# Editing a nanobody against a bacterial HNH endonuclease

The target is a bacterial HNH endonuclease, or possibly one domain of it.

Target sequence: MDSIIENEINKDPSLTNTEREQLIKSRVGQGKFRESLIKYWKKCSITGCGKVDTLRASHIKPWKDSNHNERLDVFNGLLLTPNLDVLFDKGLISFDKFGGIIVSKDLTKVDLNALGISKSIKIDLAPEHEKYMSWHRENIYCSG

Starting nanobody, numbered sequentially along its chain: EVQLVESGGGLVQAGGSLRLSCVASGIDIEDRRMAWYRQPPGNERDWVATIFEDDTFYADSVKGRFTVSRDNAKNTLYLQMNSLEPEDTATYYCWDLRSHIWGQGTLVTVSS

The site combines a helical patch around target Y40 with loops bearing K42, F75, F98 and D124, and a second helical patch at P127 and E128. All structures and binding effects described here are calculated, not observed.

## Variant 1: L97->A

Binder L97, in CDR3, rests against target A126. With L97->A, predicted binding is up on the starting design, and this variant becomes the running best. The alanine touches target D124 instead, and binder W102 reaches target P127. A smaller side chain may let the loop settle more comfortably.

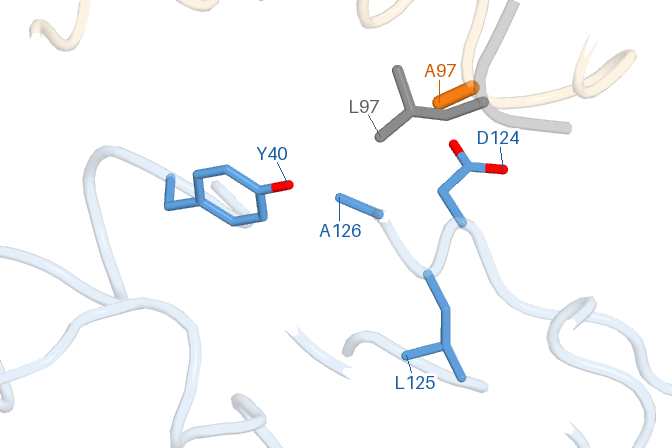
L97->A beside target D124, L125 and A126, with the old side chain gray, the new one orange and target residues blue. Only one of the repeated predictions is pictured each time, with dashes for its possible hydrogen bonds; a bond that most other predictions lack is treated as absent in the text.

## Variant 2: F52->L and R98->L

Binder F52, in CDR2, lies against target K42, while R98, in CDR3, only grazes target K122 and D124. Following both edits, the complex shows greatly impaired predicted binding, and neither is kept. No reliable pose emerges. Losing the ring or the positive charge near D124 could be responsible.

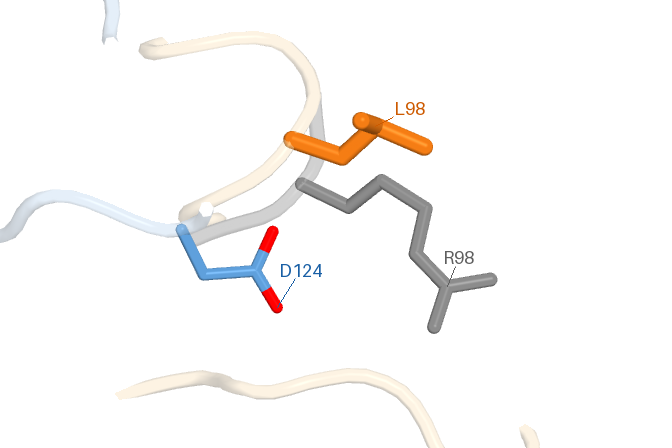
R98->L beside target D124.

## Variant 3: I29->V and T56->S

Neither binder I29, in CDR1, nor T56, in CDR2, makes steady contact with the target. The calculations indicate that trimming both favors complex formation, and the pair joins the running best. The new residues also stay clear, though binder D55 now touches target K39 and binder F57 reaches target S36. Any benefit is probably indirect and cannot be assigned to either edit.

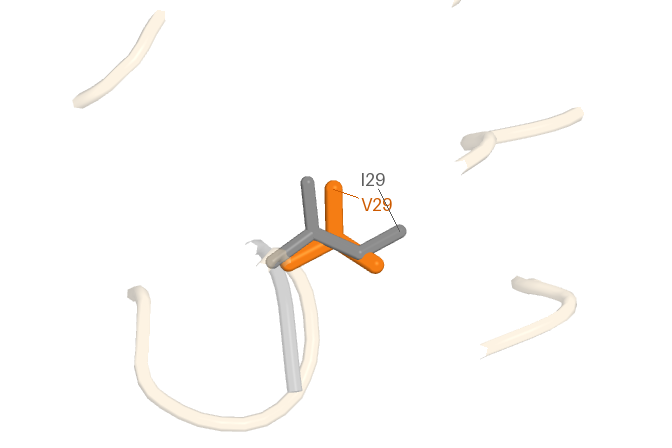
I29->V, with no target residue near enough to draw.

## Variant 4: R33->F and H100->F

Binder R33, in CDR1, lies against target Y40 and W41, hydrogen-bonds to the Y40 backbone and forms a salt bridge with target D124. Binder H100, in CDR3, touches target F98 and hydrogen-bonds to its backbone. With phenylalanine at both positions, predicted binding drops steeply, so the running best stands. The model finds no dependable pose, plausibly because neither ring can supply those hydrogen bonds.

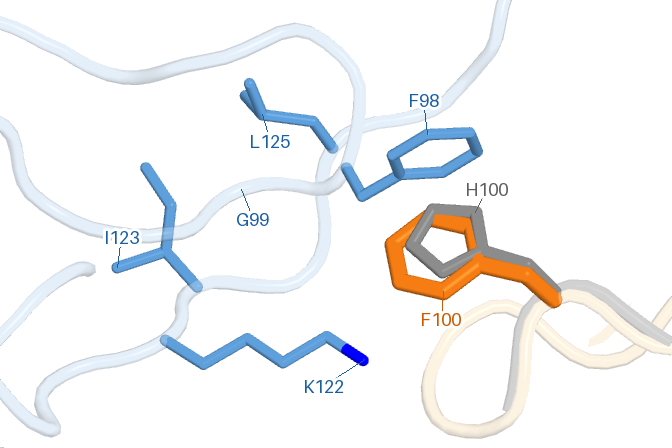
H100->F laid onto the earlier design's pose, near target F98, G99, K122, I123 and L125.

## Variant 5: W95->Y

Binder W95, in CDR3, covers target A126 and P127. With W95->Y, predicted binding is down against the running best, and tryptophan stays. Tyrosine keeps P127 but misses A126, suggesting that its smaller ring covers too little of this nonpolar patch.

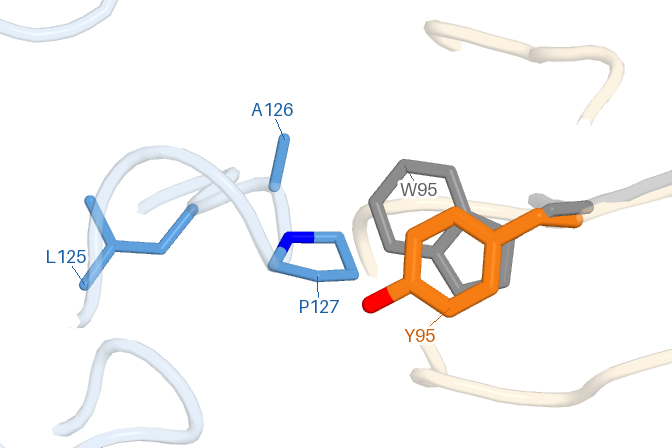
W95->Y beside target L125, A126 and P127.

## Variant 6: R98->Y and H100->Y

Binder R98 now has a salt bridge with target D124 and a backbone hydrogen bond to target K122, while binder H100 bonds to the backbone of target F98. Following the two tyrosine edits, the modelled complex shows impaired binding, and both are dropped. Y98 keeps the K122 bond but loses the salt bridge, and Y100 touches F98 without bonding to it. Either polar loss could explain the result.

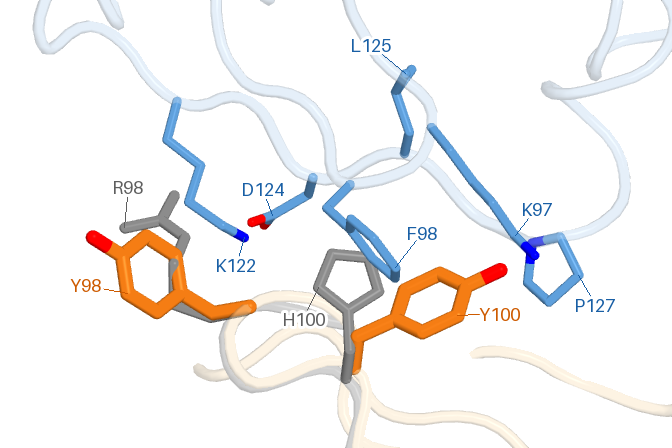
H100->Y and R98->Y among target K97, F98, K122, D124, L125 and P127.

## Variant 7: R33->G

This edit removes the binder side chain that spans target Y40, W41 and D124. The calculations indicate that R33->G strongly disfavors complex formation, so arginine stays. No credible pose remains. R33 looks like an anchor, although glycine may also loosen CDR1.

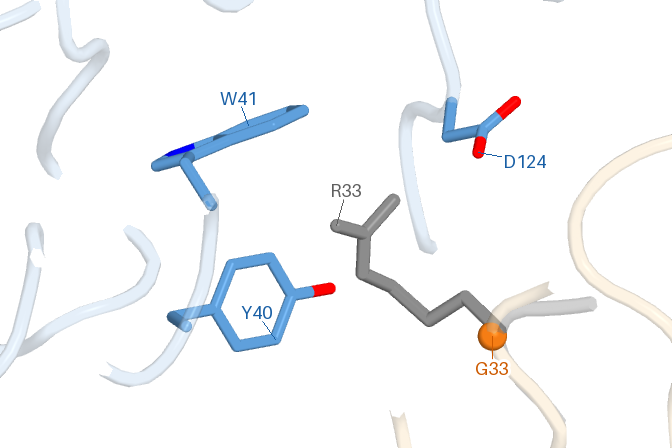
R33->G laid onto the earlier design's pose, near target Y40, W41 and D124.

## Variant 8: R33->K and D55->Y

Binder R33 again holds target Y40, W41 and D124, while binder D55 touches target K39 and forms a salt bridge with target K42. What these edits do to predicted binding is lower it sharply, and neither is carried forward. The pose becomes uncertain. Lysine preserves the charge but lacks arginine's flat, bond-rich tip, and tyrosine removes an acid facing two lysines, so both are suspects.

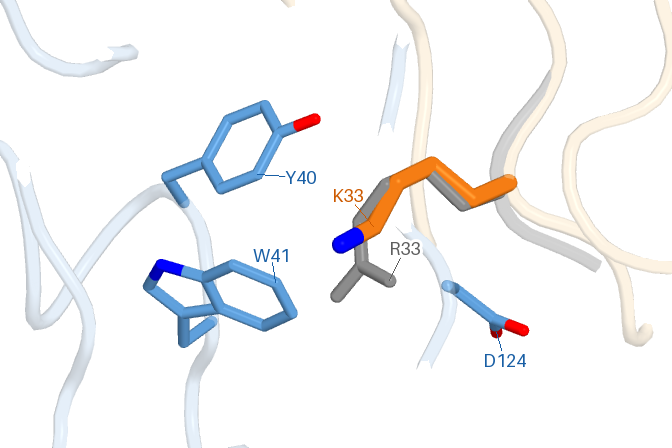
R33->K beside target Y40, W41 and D124.

## Variant 9: H100->R

Binder H100 touches only target F98, including its backbone. With H100->R, predicted binding is far higher, giving a new running best. Arginine keeps the F98 contacts and adds hydrogen bonds to the backbone of target I123 and L125. Its reach and multiple donors seem well suited to these loops, apparently outweighing the like charge of nearby target K122 and the loss of binder R33's salt bridge with D124.

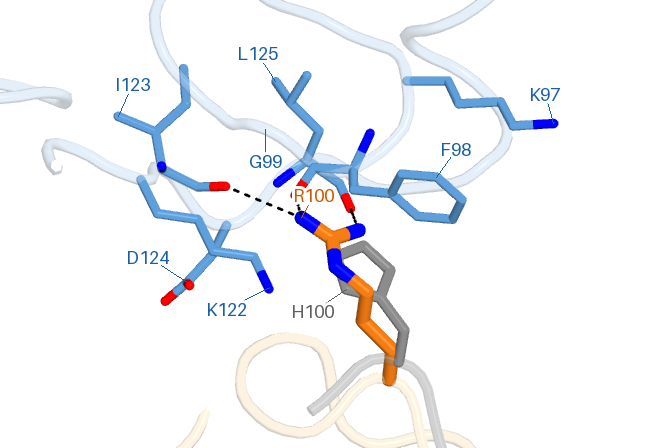
H100->R among target K97, F98, G99, K122, I123, D124 and L125.

## Variant 10: T50->N and D55->E

In CDR2, binder T50 brushes target Y40 and F75, while D55 touches target K39 and pairs with target K42. Following both edits, predicted binding is severely impaired, and the running best is retained. N50 sits against Y40, but E55 hardly touches either lysine, and binder F57 loses Y40. Binder E53 gains salt bridges with target K42 and K43, apparently without compensating. Crowding at 50 or excess length at 55 may displace the loop.

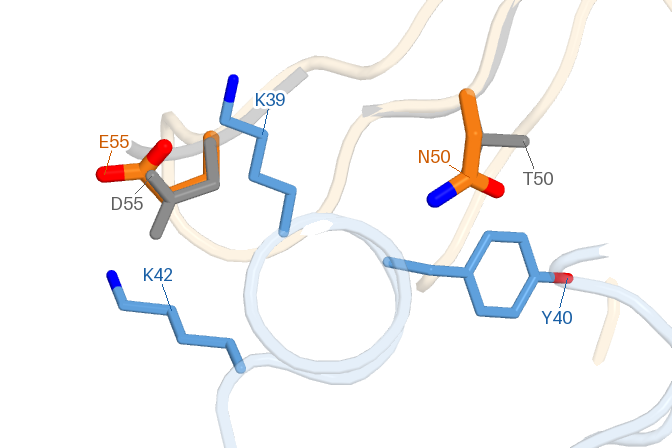
D55->E and T50->N near target K39, Y40 and K42, with the old binder laid onto the new pose.

## Variant 11: A97->L

Binder A97 now only skims target D124. The calculations indicate that restoring leucine disfavors complex formation, so alanine stays. Leucine touches target D124, L125 and A126, but its neighbors pay: binder R33 loses contact with W41, W95 with A126, and R98 its packing against D124. As in variant 1, bulk here seems to get in the way.

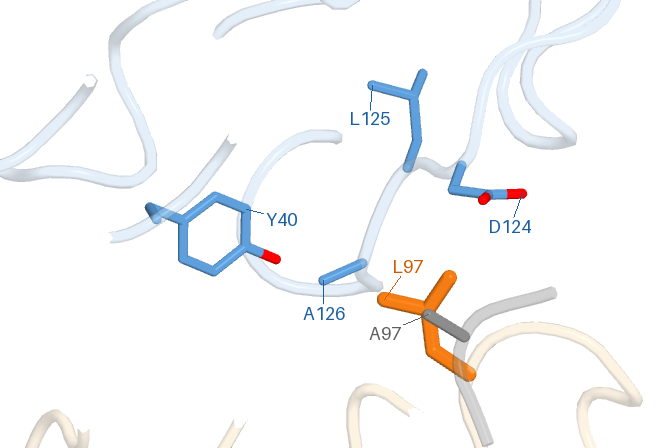
A97->L beside target Y40, D124, L125 and A126.

## Variant 12: R33->D and W95->L

Binder R33 holds target Y40 and W41, and binder W95 covers target A126 and P127. With these edits, predicted binding falls a long way, and both are discarded. No trustworthy pose is found. Aspartate brings negative charge near target D124 and leucine offers less surface than tryptophan, but their shares cannot be separated.

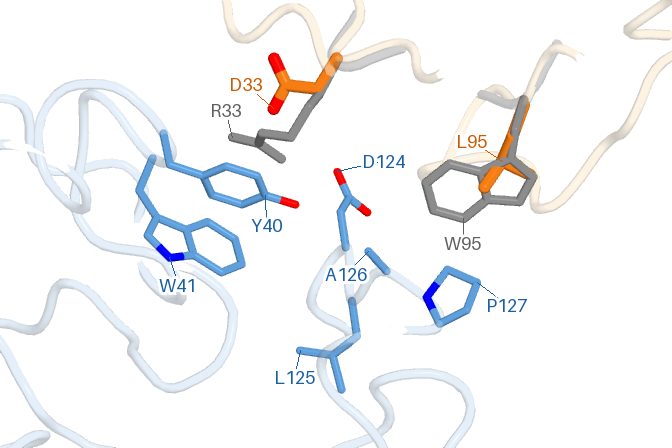
R33->D and W95->L laid onto the earlier design's pose, near target Y40, W41 and D124 through P127.

## Variant 13: R33->K

Binder R33, bonded to the backbone of target Y40 and lying against Y40 and W41, now becomes lysine with no other edit. Predicted binding is down against the running best, so arginine remains. Lysine keeps the Y40 contacts but loses W41. Charge alone seems insufficient, and arginine's broad guanidinium group probably fits the aromatic pair better.

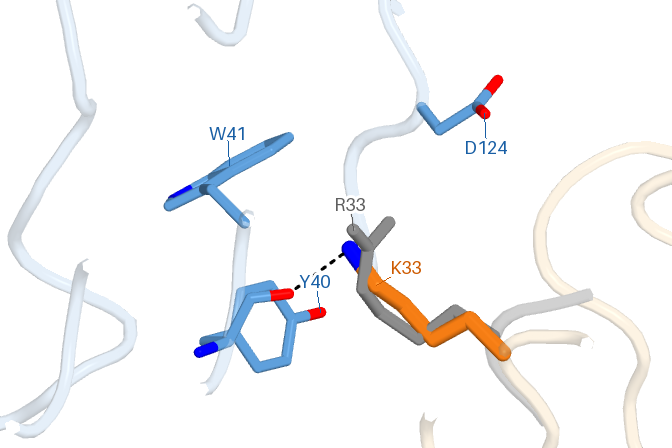
The single R33->K edit beside target Y40, W41 and D124.

## Variant 14: W95->V

Binder W95 still lies over target A126 and P127. Following W95->V, the complex shows much weaker predicted binding, and the edit is dropped. Valine makes no steady target contact, and binder R100 stops packing against target F98 while gaining a bond to the backbone of target K97. Taken with the tyrosine result, this suggests the position needs a large surface.

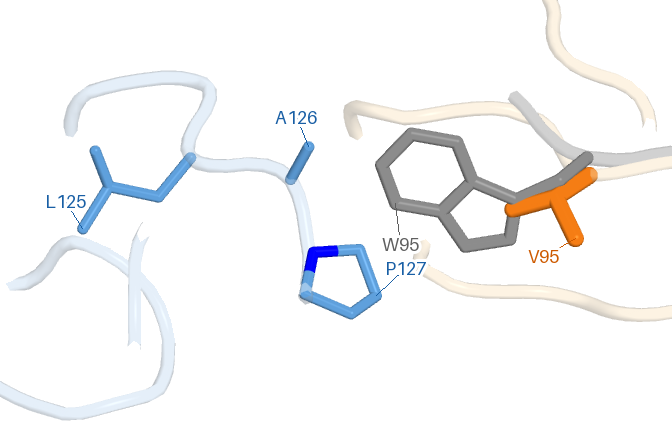
W95->V beside target L125, A126 and P127.

## Variant 15: F52->K and F57->V

In CDR2, binder F52 touches target K42, and F57 spreads across target S36, K39, Y40 and V74. The calculations indicate that the two edits are roughly neutral toward complex formation, and the running best is unchanged. K52 still touches K42, while V57 keeps only K39 and Y40. Binder R33 regains its D124 salt bridge and bonds to the W41 backbone, which may offset the lost packing.

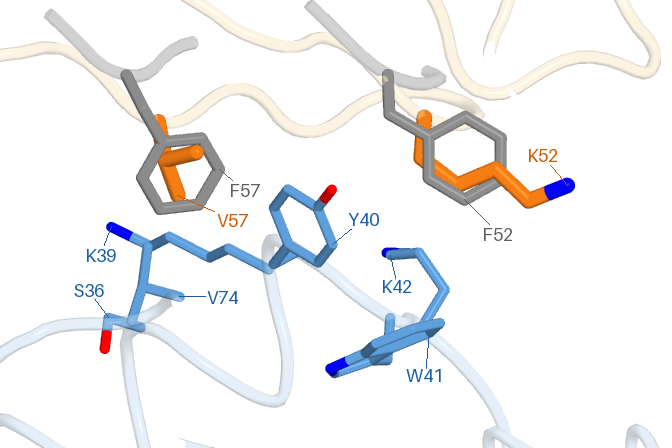
F57->V and F52->K among target S36, K39, Y40, W41, K42 and V74.

## The final design

The best design overall is variant 9, carrying I29->V, T56->S, L97->A and H100->R. It is predicted to bind far better than the start, with a confidently modelled interface.

Final sequence: EVQLVESGGGLVQAGGSLRLSCVASGIDVEDRRMAWYRQPPGNERDWVATIFEDDSFYADSVKGRFTVSRDNAKNTLYLQMNSLEPEDTATYYCWDARSRIWGQGTLVTVSS

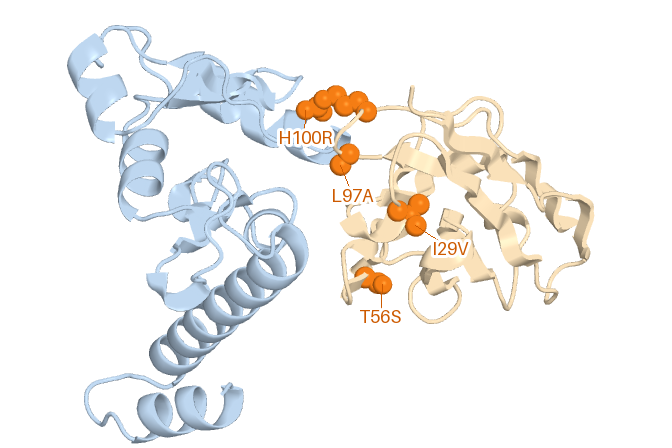
The final complex, with the target pale blue, the binder pale orange and side chains that differ from the start as orange spheres.

## What this target wants

The predictions favor arginine at binder position 33, against target Y40 and W41, and at 100, where it bonds to the backbone of target F98, I123 and L125. They favor tryptophan at 95, over target A126 and P127, with a small residue at 97 to leave it room.

Binder D55 and R98 complement the charges of target K42 and D124 and appear worth keeping, though each was changed only alongside another edit. Framework Y37 and W47 meet target P127, E128 and F75 but remain untested. The rings at binder 52 and 57 seem replaceable, at least by lysine and valine together.

On these predictions, avoid shrinking binder position 95, enlarging 97, replacing R33 even with lysine, or trading the polar contacts of CDR3 for plain hydrophobic bulk.